The target is a DUF6287 domain-containing protein from Streptococcus.

Target sequence: MNKIRAIAVTVILTIALGACGQKSATPPSSSRTNDTTQAVTTDSSSLATTEIPSTSENPVSFRYLSMDIQAISQGDYSSVIGKWVREDGEGTFVFNSVGLVGDSTISTSSKIVDGILETGIKNSGGYGVGWLMIPAGVPIPRDYYEEKDESDINRDRMYGAHTSFKNINSAEVFYRVPPQTNIESNPLTTNDTGVRLESGPDTINYANTILGPLNWSIIESNYNRTESIPFELLQGENGFLFRVYRNGVIISHTKDAIVYIP

Starting binder: RDRDDDLRPRRFLFFFSLPDPDGDEFVEFLVTLDVVFDEDRGEIVDATIDASEDPGPPQLDFFEDFFDNFFDDLRR

Predicted starting complex, target first:
Amino acid sequence: MNKIRAIAVTVILTIALGACGQKSATPPSSSRTNDTTQAVTTDSSSLATTEIPSTSENPVSFRYLSMDIQAISQGDYSSVIGKWVREDGEGTFVFNSVGLVGDSTISTSSKIVDGILETGIKNSGGYGVGWLMIPAGVPIPRDYYEEKDESDINRDRMYGAHTSFKNINSAEVFYRVPPQTNIESNPLTTNDTGVRLESGPDTINYANTILGPLNWSIIESNYNRTESIPFELLQGENGFLFRVYRNGVIISHTKDAIVYIP
Amino acid sequence: RDRDDDLRPRRFLFFFSLPDPDGDEFVEFLVTLDVVFDEDRGEIVDATIDASEDPGPPQLDFFEDFFDNFFDDLRR
């Protein structure tokens, strides 16, 4: 046994190599992402006011659902739907509700460590990379880099954990592309999104594109209403429930939170 | 300083898709490597590998070769 082998043999003999059932990624996830971009339009302190009518109207937050790595670890990618671009423009990934769109796939094997999700992405050619999914407000663990992490801690972000990266350089970090629709106001009060869906097949085709092809059933429709933007409640074959609005906004029905704005 | 006096932990994440020895299918391995460097001596003083699946013999041979080379690169 050579010297290199002795070190590697010591590592391999530690049984940790074979004990991968430790996908017990149930540490309390840092849902601090709820504080990431507090809606400046929502002054919940409302010092002067009593019950701001936030309880009787649409949700006070009209932001994307914060990255939910616990749900992602269970196959629910609703909190990361959309386009994610590497800051230097050298990479793009698109998520639907169940994973990646296109040639690449995200692994069903994952682990939550220190409030981040560790997983992997591979293309159809078999090239793979370790993949970090990091909620806003959660630091990348210090053990991942030598000197500094240049990523924006205030944003949900993703990173390819390549061994050649000794520091986390801002140019290499993936962030979600913001929606084209102005979200300073309630997006459910405007039809000016560039999207107008007809009831039925049109809404189903839209859901297939944005949420994934899950054999959607229309559970409820209120397209006969004229006082508000109508929606269809869709259920996928996997049980996922989404409200798909005529203006293309999509809300998770179970989480009552926005997952997509066109 | 955020590290202890002379020991520095580092974590590496790897993702492998390796052939099953008996078939055409591939097995995916999410692998973490946790090492402790003694920065004063330039030495690795501890290393732990965790894999998402139990490797069979040919995958073990791959990991031994891969991590032997990786450890050589780390010792420079």
């Amino acid at each position: 046994m050579n010297k290199i082998r002795a070190i590697a043999v010591t590592v391999i003999l530690t049984i940790a190599l074979g004990a991968c059932g430790q996908k017990s990624a149930t540490p309390p996830s840092s849902s601090r992402t709820n504080d990431t971009t507090q809606a400046v339009t929502t002054d919940s302190s409302s010092l002067a006011t009593t019950e701001i009518p936030s309880t009787s109207e649409n949700p006070v937050s009209f932001r994307y659902l914060s990255m939910d790595i616990q749900a992602i670890s269970q196959g629910d990618y609703s909190s990361v739907i959309g386009k994610w671009v590497r800051e230097d423009g050298e990479g793009t990934f698109v998520f639907n509700s169940v994973g990646l769109v296109g040639d690449s796939t995200i692994s069903t094997s994952s682990k939550i460590v220190d409030g981040i999700l560790e997983t992997g992405i591979k293309n159809s050619g078999g090239y793979g990379v370790g993949w970090l999914m990091i909620p806003a407000g959660v630091p990348i663990p210090r053990d991942y880099y030598e000197e500094k992490d240049e990523s924006d801690i205030n944003r949900d972000r993703m990173y390819g954990a390549h061994t050649s990266f000794k520091n986390i350089n801002s140019a290499e970090v993936f962030y979600r592309v913001p929606p084209q629709t102005n979200i300073e106001s309630n997006p459910l009060t405007t039809n000016d999104t560039g999207v107008r869906l007809e009831s039925g097949p049109d809404t189903i085709n839209y859901a297939n594109t944005i949420l994934g092809p899950l054999n959607w059933s229309i559970i409820e429709s209120n397209y006969n209403r004229t006082e508000s933007i109508p929606f269809e409640l869709l259920q996928g074959e996997n049980g996922f429930l989404f409200r798909v609005y005529r203006n293309g906004v999509i809300i998770s029905h179970t989480k009552d939170a926005i997952v997509y704005i066109p | 300083r955020d590290r202890d006096d002379d020991l520095r932990p580092r974590r590496f994440l790897f993702f492998f898709s390796l052939p099953d020895p008996d078939g055409d299918e591939f097995v995916e391995f999410l692998v973490t490597l946790d090492v402790v460097f003694d920065e004063d001596r330039g030495e690795i003083v501890d290393a732990t590998i965790d894999a998402s699946e139990d490797p069979g013999p040919p995958q073990l041979d791959f990991f031994e070769d891969f991590f032997d080379n990786f450890f050589d690169d780390l010792r420079r």

Nothing here is measured: every structure and every effect on binding is a computed prediction.

The first candidate applies R11F, S17Y, A51F and S52V to the binder, and predicted binding is greatly reduced. Binder R11 had salt-bridged to target E118 and hydrogen-bonded to Y144, neither of which a phenylalanine side chain can do. The other positions only grazed the target. Losing the arginine is a plausible cause, but the variant has no reliable pose to check. The starting binder remains the working design.

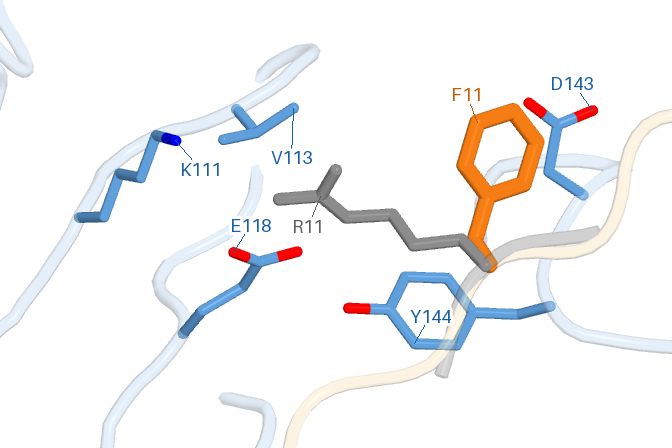
R11F overlaid on the earlier pose near target E118, D143 and Y144, with the old side chain gray, the new one orange and target residues blue. These views use one predicted model apiece and draw its polar contacts as dashes; the text goes by what most predictions agree on, which may be fewer bonds.

The combination of S52A, E64N, F70Y and R75V is predicted to be a strongly affinity-reducing change. On the binder's helix, E64 had rested against target I12 and F70 against T163. Asparagine shortens the former and tyrosine adds a hydroxyl to the latter. Either might disturb the fit, though the complex is too uncertain to say, and the set is dropped.

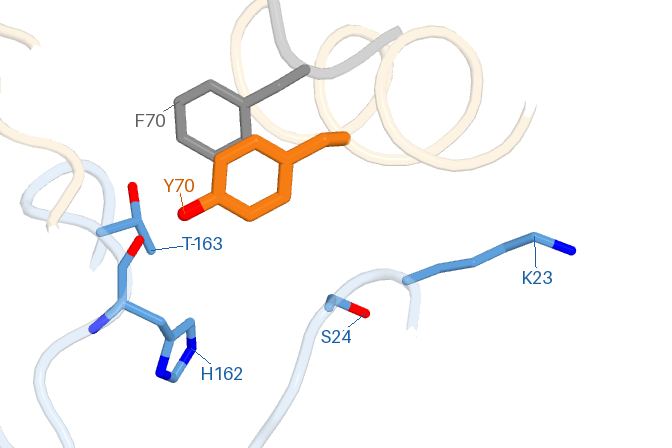
F70Y with target K23, S24, H162 and T163.

As for A51K, L60I, E64W and R75E, modelled binding goes far down. Of these binder positions, only E64 had a substantial contact, with target I12, and tryptophan may be too bulky there. No dependable binding mode emerges, so that is a guess. The working design stands.

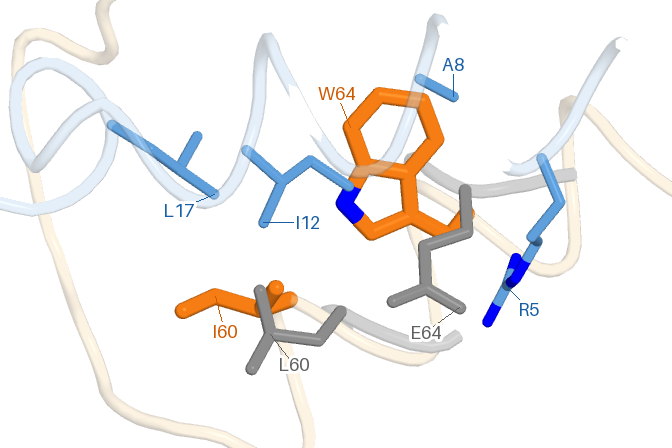
E64W and L60I overlaid on the earlier pose, with target R5, A8, I12 and L17.

With F15L and D50E applied, binding is presumably enhanced. In the binder's first strand, leucine keeps the phenylalanine's contacts with target S107, G120, I121, K122 and G128, giving up V129, so this patch apparently needs no aromatic ring. E50, in the third strand, preserves the salt bridge to target K111 with a longer side chain. The pose shifts, and binder E28 now also packs against target S107. Neither mutation can be credited alone, and both enter the working design.

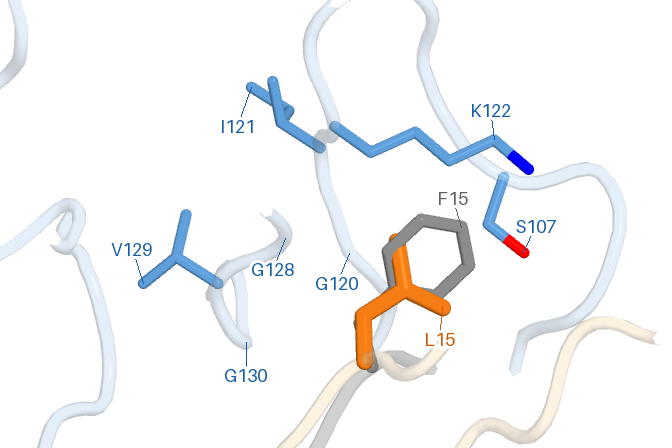
F15L among target S107, G120, I121, K122, G128, V129 and G130.

The D54P, R75E variant is computed to lower affinity sharply. The new loop proline just brushes target S109, while binder position 75 loses a faint contact with target K3. As the binder repositions, its R11 gains a salt bridge to target D143, but the bridge from binder E50 to target K111 breaks and binder P9 leaves D143. Proline restricts the backbone and may force this shift. The pair is discarded.

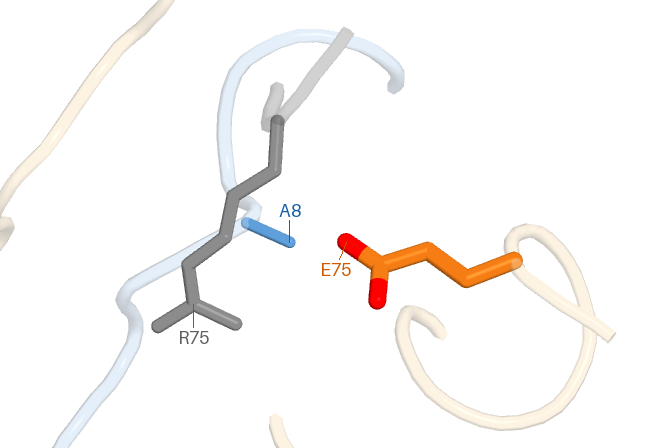
R75E near target A8, with the old binder overlaid on the new pose.

For L13D with A47M, predicted binding falls steeply, leaving no credible pose. Binder A47 had no stable contact, but L13 lay against target E118 and G130. Aspartate would replace a hydrophobic contact with a negative charge beside a glutamate, which probably explains much of the loss. Neither mutation is kept.

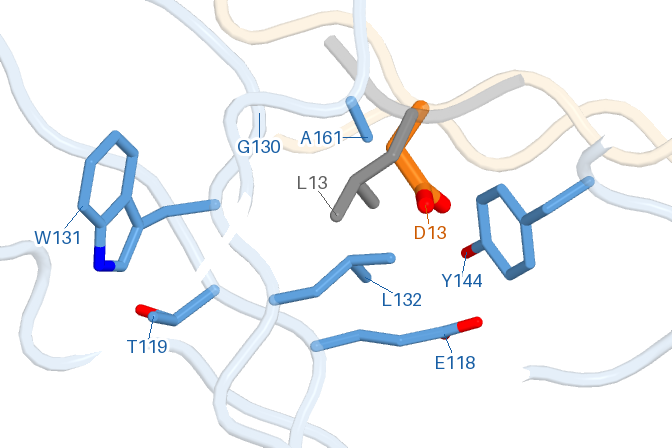
L13D overlaid on the earlier pose, near target E118, G130, L132 and A161.

With F16M, E43H, E53V and F63T in place, binding is expected to be much weaker. Binder F16 had packed against target I12 and L13, and binder F63 against V11 and I12, while the glutamates contributed little or no contact. Removing both rings could cost hydrophobic packing or unsettle the binder's fold. The modelled complex is too unreliable to tell, and the set is rejected.

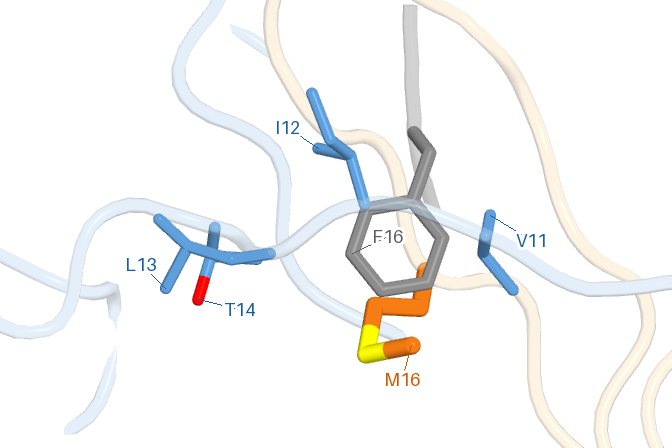
F16M overlaid on the earlier pose, beside target V11, I12, L13 and T14.

V45R together with F70S is a heavily affinity-reducing change in the prediction. Serine is likely too small to reproduce the packing of binder F70 on target T163. V45 had no lasting target contact, but arginine there might disrupt the binder's own sheet. No convincing pose results, so the working design is unchanged.

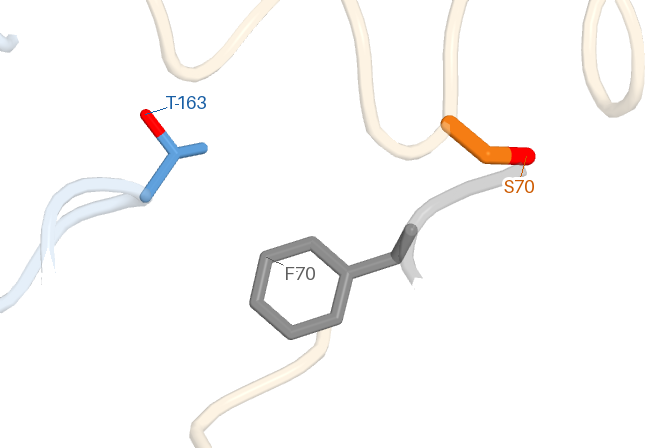
F70S overlaid on the earlier pose, next to target T163.

On L15N and E28H, computed binding drops a long way, without a trustworthy pose. Asparagine puts a polar amide on the target patch around G120 and I121, where both leucine and phenylalanine fit. Mostly neutral histidine is a poor substitute for binder E28, which had hydrogen-bonded to target S107 and salt-bridged to K122. Either loss could matter, and both mutations are set aside.

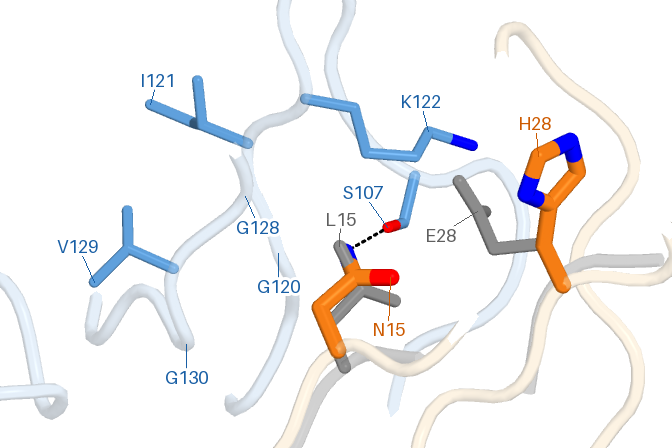
L15N and E28H with target S107, G120, I121, K122 and G128.

Once L18M, F29W, E50K and L60M are applied, binding is presumably far weaker. None of the new side chains holds a target contact. The clearest chemical loss is at binder position 50, where charge reversal removes the salt bridge to target K111. The shifted pose gains a backbone hydrogen bond from binder L13 to target G130, but pulls binder F70 off target T163 and binder P9 off D143. Nothing carries forward.

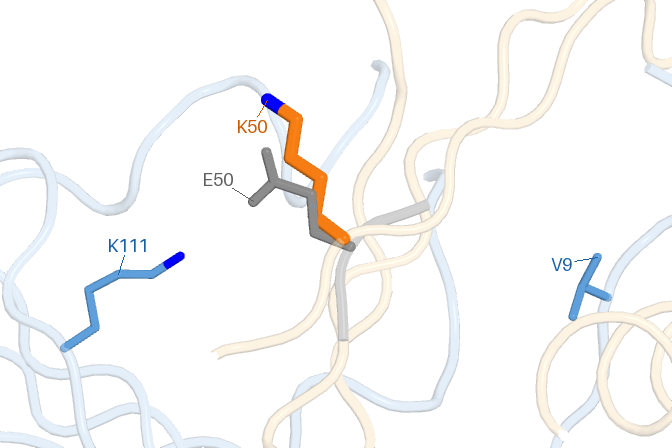
E50K with target V9 and K111.

The F12R, F63L variant is modelled as a large loss of affinity. Binder F12 had packed on target F165, whereas the arginine lies along H162 through F165 and hydrogen-bonds to the H162 backbone. Meanwhile the pose moves, binder position 63 loses target V11 and I12, and binder F70 loses T163. The arginine's wider reach seems to come at the expense of the helix contacts. The pair is not adopted.

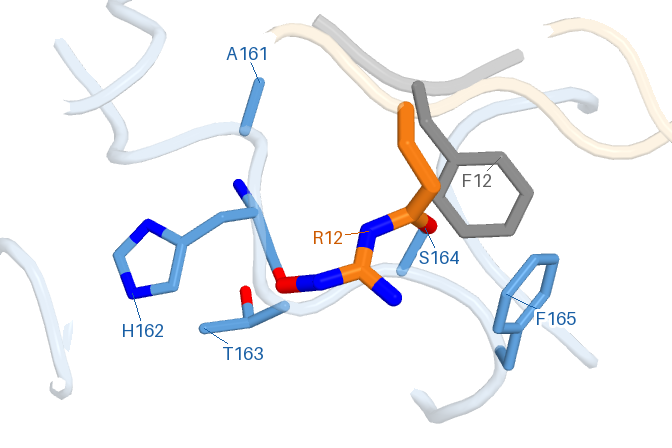
F12R alongside target A161, H162, T163, S164 and F165.

For F12A and F63L, predicted binding stays about where it is. Alanine packs on target T163 and F165, and binder L63 retains target I12, although the pose shifts and the salt bridge from binder R10 to target E146 is lost. This candidate differs from the previous one only at position 12, which implicates arginine in that loss and suggests a small nonpolar residue is tolerated. The working design keeps both phenylalanines.

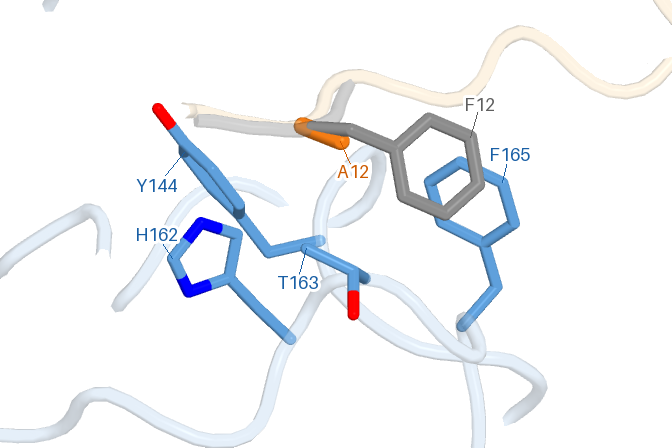
F12A near target Y144, H162, T163 and F165, with the old binder overlaid on the new pose.

With S17D, I44V, E53G and R75E applied, binding is predicted to improve. Binder S17 had only skimmed target K122 and G126, but aspartate packs against K122 and forms a salt bridge with it. In the adjusted pose, binder G53 lightly touches target V11 through L13, while V44 and E75 make no steady contact. The new charge pair is the likeliest explanation, though it is not tested alone. All four mutations join the working design.

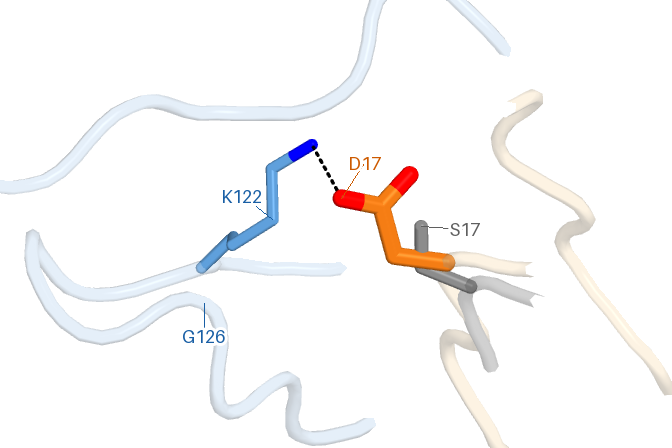
S17D with target K122 and G126.

The set R10N, F12H, V45M and D72N is expected to reduce affinity severely. Asparagine at binder position 10 forfeits the salt bridge to target E146 and the packing on Y145, keeping F165. Histidine at 12 also keeps F165 but loses T163 and S164, and binder P9 comes off target D143. Positions 45 and 72 stay off the interface, so the first strand's weakened grip is the probable cause. The set is dropped.

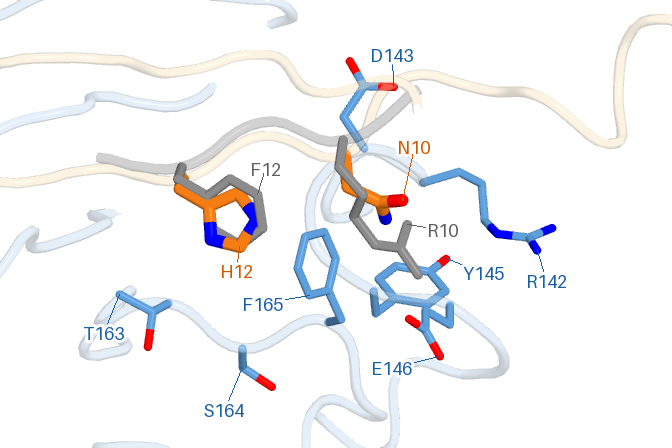
R10N and F12H with target Y145, E146, T163, S164 and F165.

As for R8E, L13F, E28S and E50F, modelled binding goes down drastically, and no reliable pose is found. Binder R8 had only grazed target E146, but replacing E28 and E50 removes the acids paired with target K122 and K111. Phenylalanine may also crowd the spot by target E118, G130 and A161 that binder L13 had filled. The effects cannot be separated, and none of these mutations is retained.

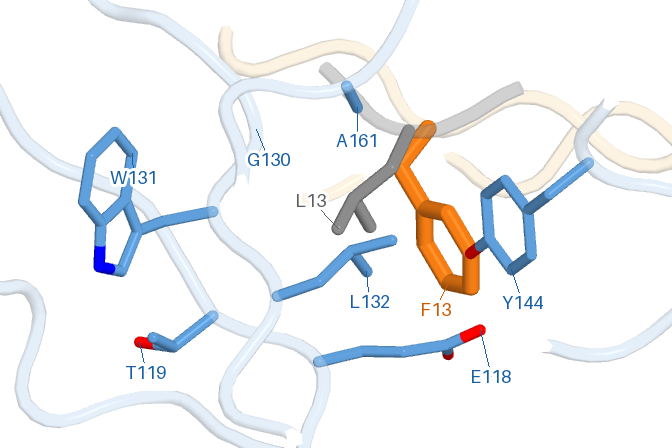
L13F overlaid on the earlier pose, near target E118, G130, L132 and A161.

The best design overall carries F15L, S17D, I44V, D50E, E53G and R75E, and is predicted to bind better than the start, with a confidently modelled interface.

Final binder: RDRDDDLRPRRFLFLFDLPDPDGDEFVEFLVTLDVVFDEDRGEVVDATIEASGDPGPPQLDFFEDFFDNFFDDLER

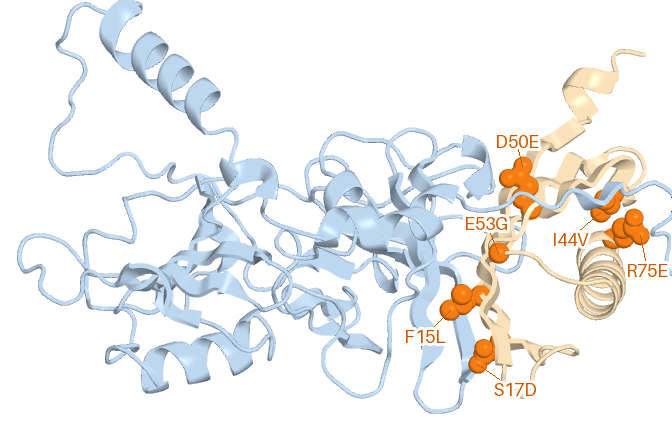
The final complex, with the target pale blue, the binder pale orange and side chains that differ from the start as orange spheres.

For this target, the predictions favor an interface carried by the binder's first strand. They favor arginines at 10 and 11, facing target E146 and E118, and leucines at 13 and 15, on the patches around target G130 and I121. Position 12 suits a nonpolar residue against target F165. Acidic side chains belong at 17 and 28 for target K122, and at 50 for K111. In support, binder L30 packs on target S109, S110 and T119, and binder F70 on T163.

The predictions argue against arginine at 12, polar replacements for the leucines at 13 and 15, replacing F70, and neutralizing or reversing the paired charges. Since mutations arrive in groups, most of these preferences are inferences about individual positions.